Scientist: The target is a DUF211 domain-containing protein from Thermoproteaceae.

Target sequence: MVGLRRVVLDVDVPSSISTVELADKLGRVSGVKAVNITVTDTDVEVLGLVIVIEGDNIDYNGVKGVIEDLGGAIRSVDQVIVGEYILEINPQLLKEK

Starting minibinder: GRPMSEREALRAAYRAAREFLESEGTVPFELDDYDARLYREDGRVVLEVDGEVFEAAGDDLVQLIARLFFAALRLLRRRRAAQ

Structure prediction before any mutation:
Amino acid sequence: MVGLRRVVLDVDVPSSISTVELADKLGRVSGVKAVNITVTDTDVEVLGLVIVIEGDNIDYNGVKGVIEDLGGAIRSVDQVIVGEYILEINPQLLKEK
Amino acid sequence: GRPMSEREALRAAYRAAREFLESEGTVPFELDDYDARLYREDGRVVLEVDGEVFEAAGDDLVQLIARLFFAALRLLRRRRAAQ
């Protein structure tokens, strides 16, 4: 079965949101096996997050729905991995100048 | 000098939503270069921006406000870009 294995999202949410609750809700989406939420930016009203989701045939629309239901906005999709396994790329190749 | 960044606009909207949840009155705020108002009418949440009216009903006020905000922002920016 070929499907979504990893997605990396740059997301803004209301600063009052519980990142633990968000991670839990994302983890319950079909196909999701692991969620990592890293806070990358903060201010009074907005919490900036990088969200890494890994799994097997991840329901992306479900992921998007959870984020938007909490008032969040996906700013960009920074990585997408599809297939039978996660194809890793050397990080140095991604930082070319 | 330019319109609000997306982060700045989200900050304004989230602040308006927080104030809206804490009171029964009309919450004024600024969306890009437009004056905006959030209020309740007939069991609905109403967002009025530059003479345009966006409204919805539902159980989750934060979600409703965010959806109205993005709908308004998309329309107004599209109109500005089209001129």
């Amino acid at each position: 079965m070929v499907g979504l294995r990893r997605v990396v999202l740059d997301v803004d949410v209301p600063s009052s949101i519980s990142t633990v609750e968000l991670a839990d809700k994302l983890g319950r989406v079909s196909g999701v096996k692991a969620v990592n939420i890293t806070v990358t930016d903060t201010d009074v009203e907005v919490l900036g997050l990088v969200i890494v989701i890994e799994g097997d045939n991840i329901d992306y629309n479900g992921v998007k729905g959870v984020i938007e239901d909490l008032g969040g906005a996906i700013r960009s999709v920074d990585q997408v991995i599809v297939g039978e396994y996660i194809l890793e790329i050397n990080p140095q190749l991604l930082k070319e100048k | 000098g330019r319109p609000m960044s997306e982060r700045e606009a989200l900050r304004a909207a989230y602040r308006a939503a927080r104030e809206f949840l804490e009171s029964e009155g009309t919450v004024p705020f600024e969306l890009d270069d437009y004056d905006a108002r959030l209020y309740r009418e007939d069991g609905r949440v109403v967002l009025e921006v530059d003479g345009e009216v966006f409204e919805a009903a539902g159980d989750d006020l934060v979600q409703l406000i965010a959806r109205l905000f993005f709908a308004a922002l998309r329309l107004l920016r599209r109109r500005r870009a089209a001129q």

Colleague: All the structures and binding outcomes here come from computational prediction, not from measurement.

Scientist: What happens with Arg7→Ile and Leu10→Met, in the binder's first helix?

Colleague: The calculation disfavors this mutant and cannot place it reliably on the target. In the starting design, Arg7 forms salt bridges with the target's Asp12 and Asp41, while Leu10 rests against its Asp12 and Ala73. Isoleucine cannot pair with those acids, a plausible cost, though the flexible methionine may contribute too.

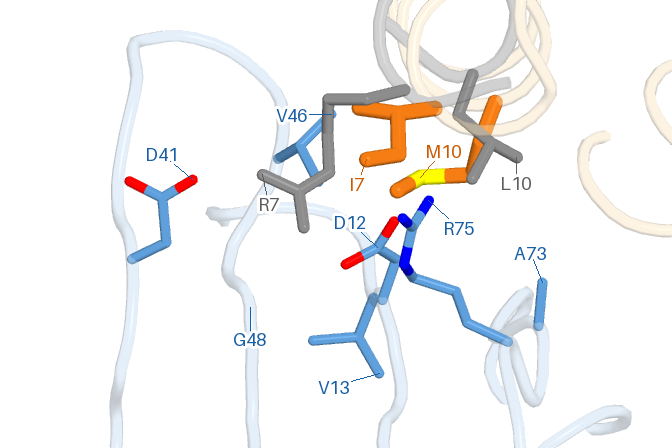
Arg7→Ile and Leu10→Met overlaid on the earlier pose near the target's Asp12, Asp41 and Ala73, with old side chains gray, new ones orange and target residues blue. These views use one predicted model apiece and draw its polar contacts as dashes; a bond that most other predictions lack is treated as absent in the text.

Scientist: And Arg11→Leu, Arg15→His and Gln63→Val?

Colleague: They are predicted to impair binding, with no dependable pose. Arg11 pairs with the target's Asp43, and both arginines lie against its Glu45. Gln63, on the binder's second helix, hydrogen-bonds to the target's Asp69. Losing positive charge and a hydrogen-bonding group probably suits this acidic surface poorly.

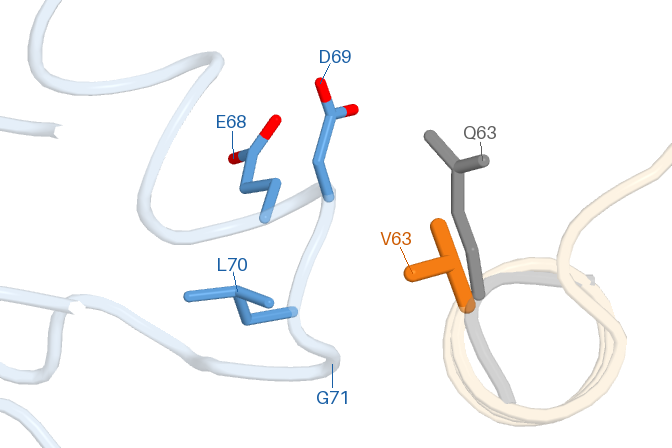
Gln63→Val overlaid on the earlier pose near the target's Asp69 and Leu70.

Scientist: How about Glu6→Asn, Tyr14→Leu and Asp60→Ser?

Colleague: That set is predicted to be deleterious, and its placement is uncertain. Glu6 and Asp60 only graze the target, whereas Tyr14 spreads over its Val13, Pro14, Glu45 and Val46 and hydrogen-bonds to its Gly71 backbone. Leucine cannot make that bond, but the swaps can't be judged separately.

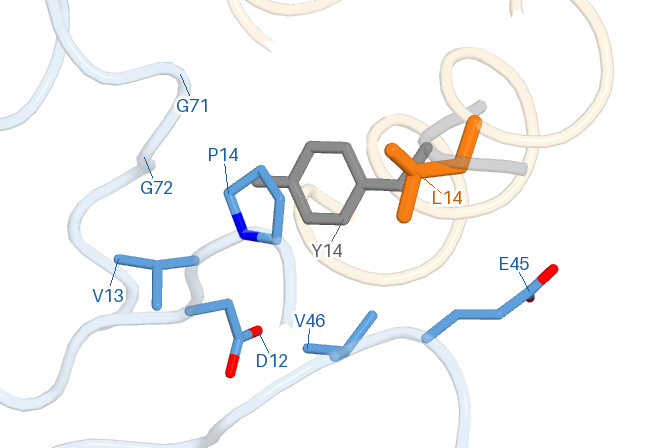
Tyr14→Leu beside the target's Pro14, Val46 and Gly71.

Scientist: What do Glu6→Tyr, Arg7→Asp and Arg11→His do?

Colleague: The calculation disfavors them, again without a trustworthy pose. Aspartate would put negative charge where Arg7 meets the target's Asp12 and Asp41, and histidine, shorter and mostly neutral, is a poor substitute for Arg11 opposite its Asp43. I suspect attraction gives way to repulsion.

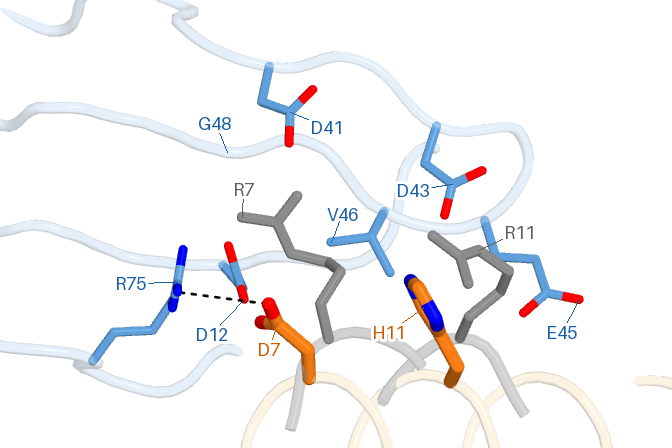
Arg7→Asp and Arg11→His near the target's Asp12, Asp41 and Asp43.

Scientist: Next, Arg11→Tyr, Gln63→Asn and Phe70→Arg?

Colleague: Binding is predicted to be impaired, and no convincing complex emerges. Tyrosine can't replace Arg11's salt bridge, asparagine has less reach toward the target's Asp69, and arginine puts a charge where Phe70 covers its nonpolar Ala73. Any of these could matter.

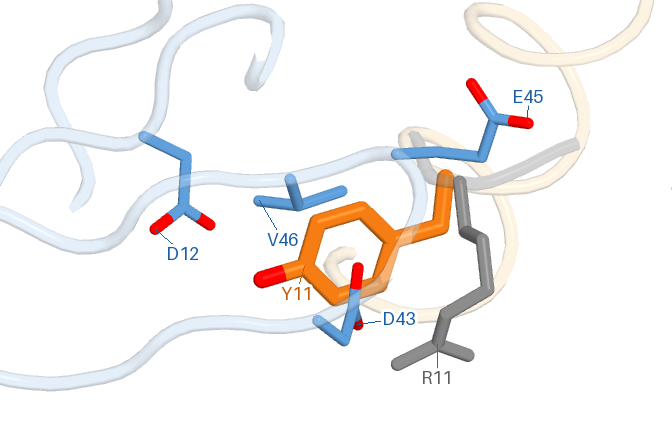
Arg11→Tyr overlaid on the earlier pose near the target's Asp43 and Glu45.

Scientist: What about Tyr14→Glu, Arg15→Tyr and Gln63→Ser?

Colleague: This mutant is disfavored by the calculation and has no reliable pose, so the starting design remains the running best. Tyr14 and Arg15 both touch the target's Glu45. Adding an acid there while removing a base probably creates repulsion, and serine may be too short for Gln63's hydrogen bond.

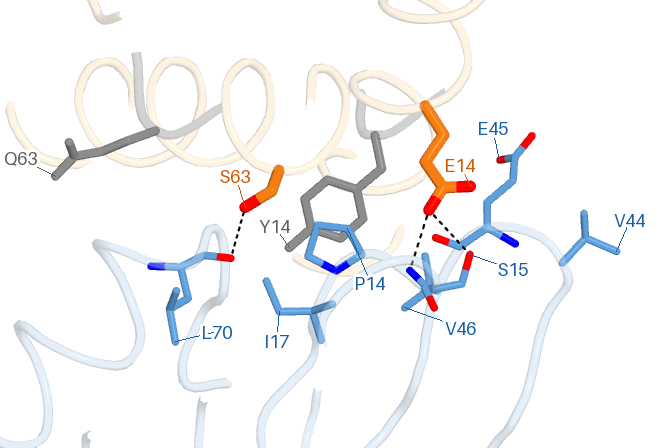
Tyr14→Glu and Gln63→Ser with the target's Pro14, Glu45 and Leu70.

Scientist: And Leu10→Ile with Phe70→Leu?

Colleague: The pair is predicted to improve binding greatly, and this mutant becomes the running best. The binder shifts on the target. Ile10 keeps contact with the target's Asp12 but trades its Ala73 for Val13, Pro14 and Val46, a nonpolar patch suited to a branched hydrocarbon. The binder's new Leu70 covers the target's Gly72 as well as Ala73.

Scientist: Does the shift affect other residues?

Colleague: Arg11 gains a salt bridge with the target's Glu45, and Glu6 settles against its Ala73. Tyr14 leaves the target's Val13 and Val46, and its backbone hydrogen-bond partner changes from Gly71 to Ser15. The reshaped side chains seem to allow a better seating, but neither swap can take the credit alone.

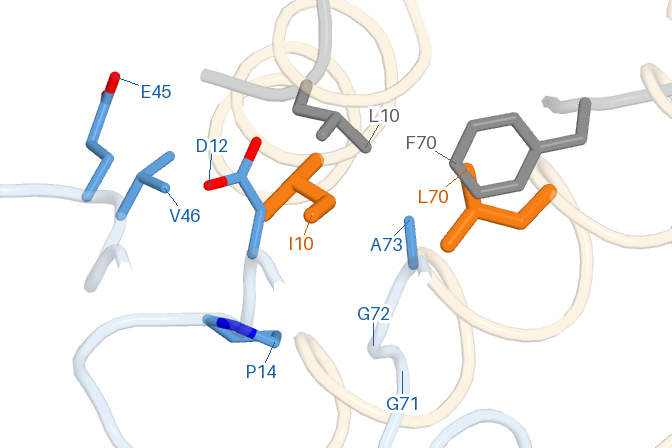
Leu10→Ile and Phe70→Leu with the target's Pro14, Val46, Gly72 and Ala73.

Scientist: From there, what about Glu6→Lys, Ile10→Ala and Gln63→Glu?

Colleague: They are predicted to be strongly deleterious, leaving the pose uncertain. Alanine is probably too small to fill Ile10's place against the target's Val13, Pro14 and Val46. The other swaps alter charge where Glu6 meets the target's Ala73 and where Gln63 now hydrogen-bonds to its Ser16.

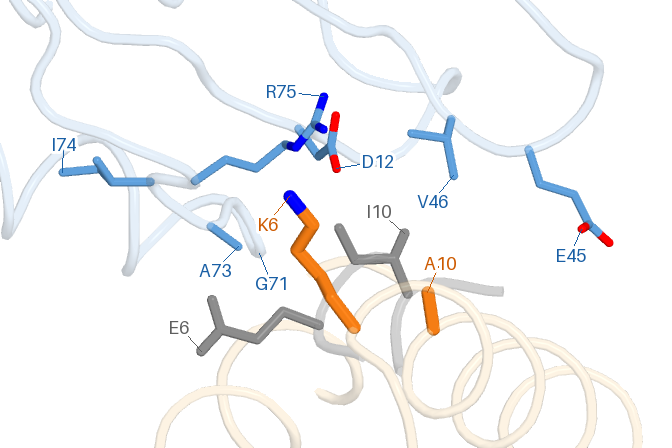
Ile10→Ala and Glu6→Lys overlaid on the earlier pose near the target's Asp12, Val46 and Ala73.

Scientist: What does Tyr14→Val do by itself?

Colleague: It is favored by the calculation and joins the running best. In the shifted pose, tyrosine hydrogen-bonds to the target's Ser15 and Ser16. Valine gives that up, stays against its Glu45 and picks up its Pro14. The binder's Val62 also reaches Pro14 and Arg15 pairs with Glu45, although Asp60 loses a hydrogen bond to Ser16 and Gln63 leaves Pro14. With Ile10 occupying the nonpolar patch, a compact neighbor apparently fits better than a large ring.

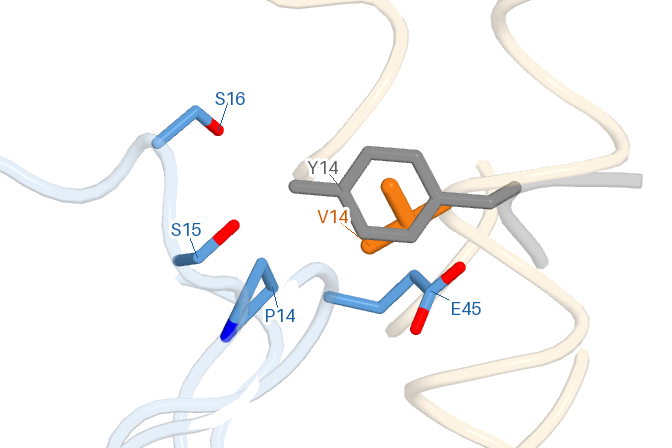
Tyr14→Val beside the target's Pro14, Ser15, Ser16 and Glu45.

Scientist: How do Glu6→Asp, Leu21→Glu and Leu75→Phe fare?

Colleague: They are predicted to be beneficial, so all three carry forward. Asp6 sits against the target's Ala73 just as glutamate does, and binder positions 21 and 75 have no lasting target contact before or after. The contacts don't explain this gain.

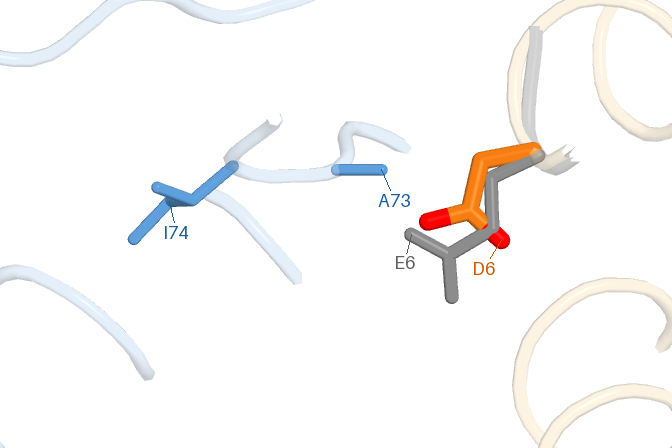
Glu6→Asp near the target's Ala73 and Ile74.

Scientist: And Val62→Trp, on the second helix?

Colleague: That swap is predicted to impair binding severely. Valine rests on the target's Pro14, while tryptophan lies against its Ser16 instead. Gln63 loses a contact with the target's Ile17, and the binder's Leu70 comes off Gly72. Arg18 gains a hydrogen bond to the target's Val44 backbone, evidently too little to compensate. The bulky ring may push the second helix out of position.

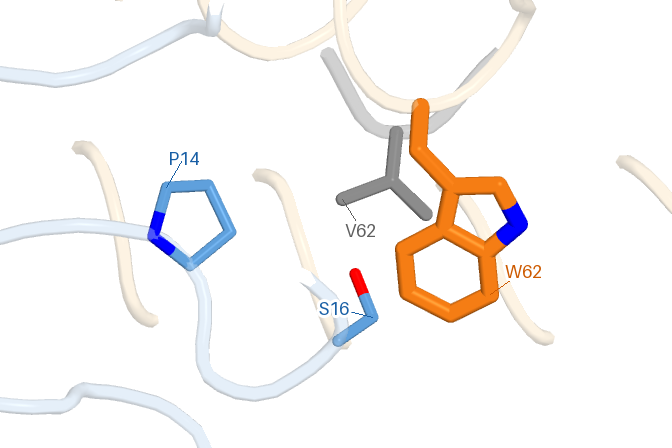
Val62→Trp beside the target's Pro14 and Ser16.

Scientist: What about Ile10→Thr, Arg67→Phe and Arg74→Leu?

Colleague: The calculation strongly disfavors them and finds no secure placement. Threonine keeps isoleucine's branching but brings a hydroxyl to the nonpolar patch. In the running best, Arg67 and Arg74 form salt bridges with the target's Asp69 and Glu68, respectively, which hydrophobic replacements cannot do. Both helices probably lose useful chemistry.

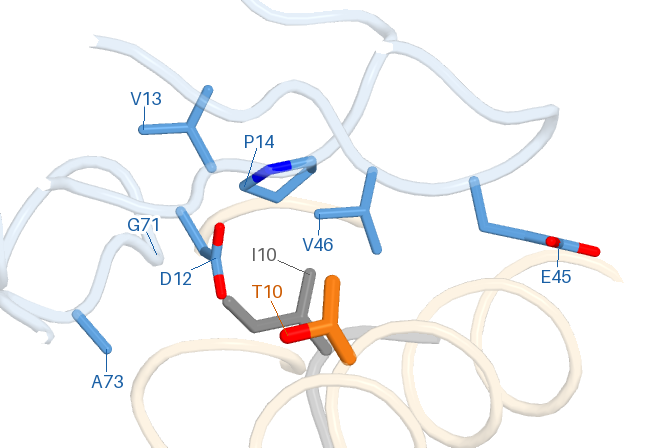
Ile10→Thr overlaid on the earlier pose near the target's Val13, Pro14 and Val46.

Scientist: Then Ile10→Leu, Arg11→Glu and Arg15→Ser?

Colleague: A large predicted impairment of binding follows. Leu10 misses the target's Val46. Glu11 replaces salt bridges to its Asp43 and Glu45 with a like charge near Asp43, and Ser15 on the binder only brushes Glu45, where arginine forms a salt bridge. The second helix also loses the target's Ile17 and Gly72. The charge changes look costly, though leucine may share the blame.

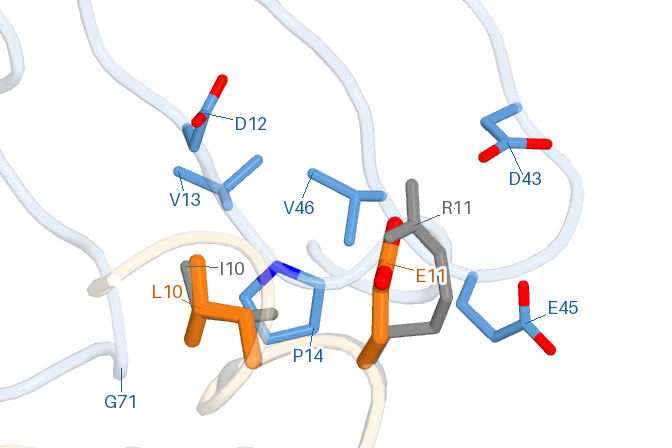
Ile10→Leu and Arg11→Glu with the target's Asp43, Glu45 and Val46.

Scientist: How about Gln63→Met, Ala66→Glu and Arg67→Ile?

Colleague: These are predicted to be highly deleterious, with no credible pose. Gln63 lies against the target's Ile17 and Leu70, and Ala66 against its Gly71. Such a close approach to glycine probably leaves little room for glutamate. Acquiring that acid while losing Arg67 also seems ill suited to the target's nearby Glu68 and Asp69.

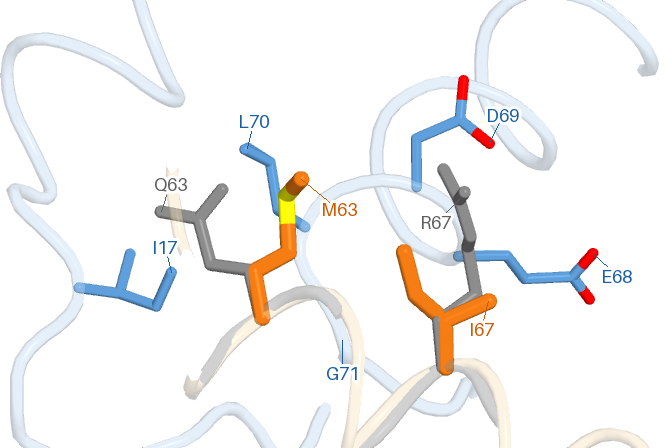
Gln63→Met and Arg67→Ile overlaid on the earlier pose near the target's Ile17, Glu68, Asp69 and Leu70.

Scientist: What comes of Glu8→Asp, Pro28→Arg and Ala57→Pro?

Colleague: The mutant is predicted to be neutral, and the running best stays. These positions sit in the binder's first helix, a strand and a loop. None keeps in contact with the target in either design, which fits the lack of change.

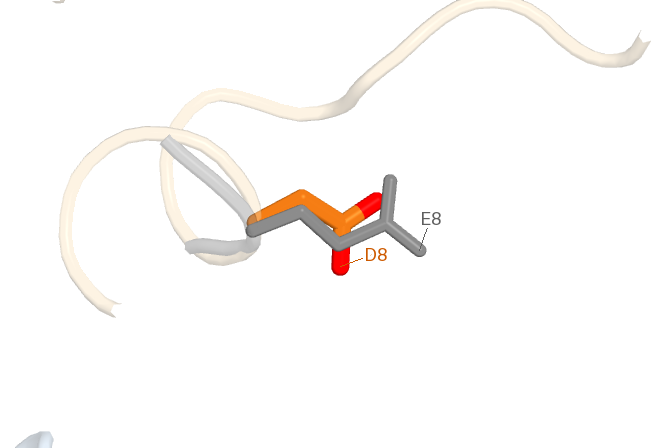
Glu8→Asp, with no target residue near enough to show.

Scientist: And Asp6→Pro with Ile10→Leu?

Colleague: The calculation disfavors that pair by a wide margin. Proline only skims the target's Ala73, where aspartate packs, and it could disturb the start of the helix. Leucine touches the same target residues as isoleucine, yet Arg11 loses its salt bridge with the target's Glu45 and Gln63 loses its Ile17 contact. Either swap might subtly misalign the binder.

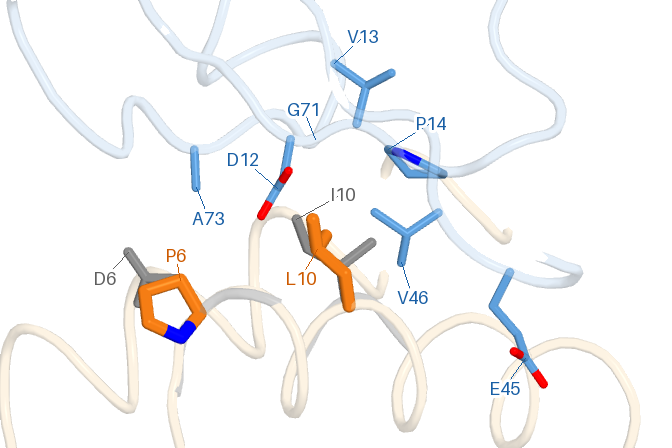
Ile10→Leu and Asp6→Pro with the target's Pro14, Val46 and Ala73.

Scientist: What about Pro28→His, Val62→Ala and Phe69→Ala?

Colleague: Together they are predicted to improve binding, giving a new running best. Binder positions 28 and 69 make no sustained target contact, and Ala62 only grazes the target's Pro14 and Ser16. Gln63 lets go of the target's Ile17, but Asp60 hydrogen-bonds to its Ser16 and Arg18 to its Val44 backbone. Less bulk at 62 may let the neighboring loop approach, which would fit the tryptophan result, though the other swaps could act through the binder's fold.

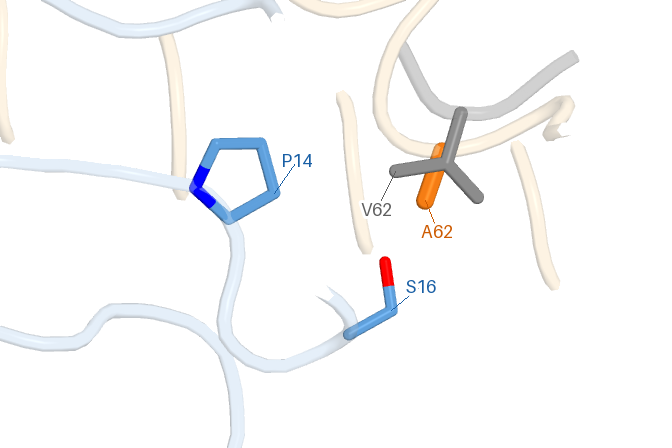
Val62→Ala beside the target's Pro14 and Ser16.

Scientist: Which design is best overall?

Colleague: That last mutant, which is predicted to bind far better than the starting design and has a confidently modelled interface. It carries Glu6→Asp, Leu10→Ile, Tyr14→Val, Leu21→Glu, Pro28→His, Val62→Ala, Phe69→Ala, Phe70→Leu and Leu75→Phe.

Final sequence: GRPMSDREAIRAAVRAAREFEESEGTVHFELDDYDARLYREDGRVVLEVDGEVFEAAGDDLAQLIARLALAALRFLRRRRAAQ

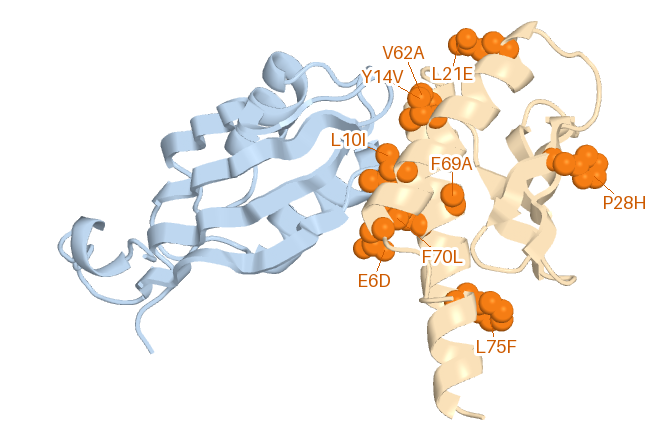
The final complex, with the target pale blue, the binder pale orange and side chains that differ from the start as orange spheres.

Scientist: So what does this target want from a binder?

Colleague: The predictions favor compact nonpolar side chains bordered by positive charge. On the binder's first helix, Ile10 covers the target's Pro14 and Val46, with Val14 alongside. Arg7 pairs with the target's Asp12 and Asp41, Arg11 with its Asp43 and Glu45, and Arg15 with its Glu45. On the second helix, Ala66 and Leu70 lie over the target's stretch from Gly71 to Ala73, while Gln63 meets its Leu70 and Arg67 its Asp69. At the edges, Asp60 and Arg18 supply hydrogen bonds.

Scientist: And what should a design avoid?

Colleague: The predictions argue against bulk at binder position 62 and, in the shifted pose, prefer valine to tyrosine at 14. Those lessons rest on single swaps. Less certainly, since the evidence comes from combined swaps, they disfavor replacing Ile10, even with leucine, crowding Ala66, and exchanging the arginines that face the target's acids for neutral or acidic side chains.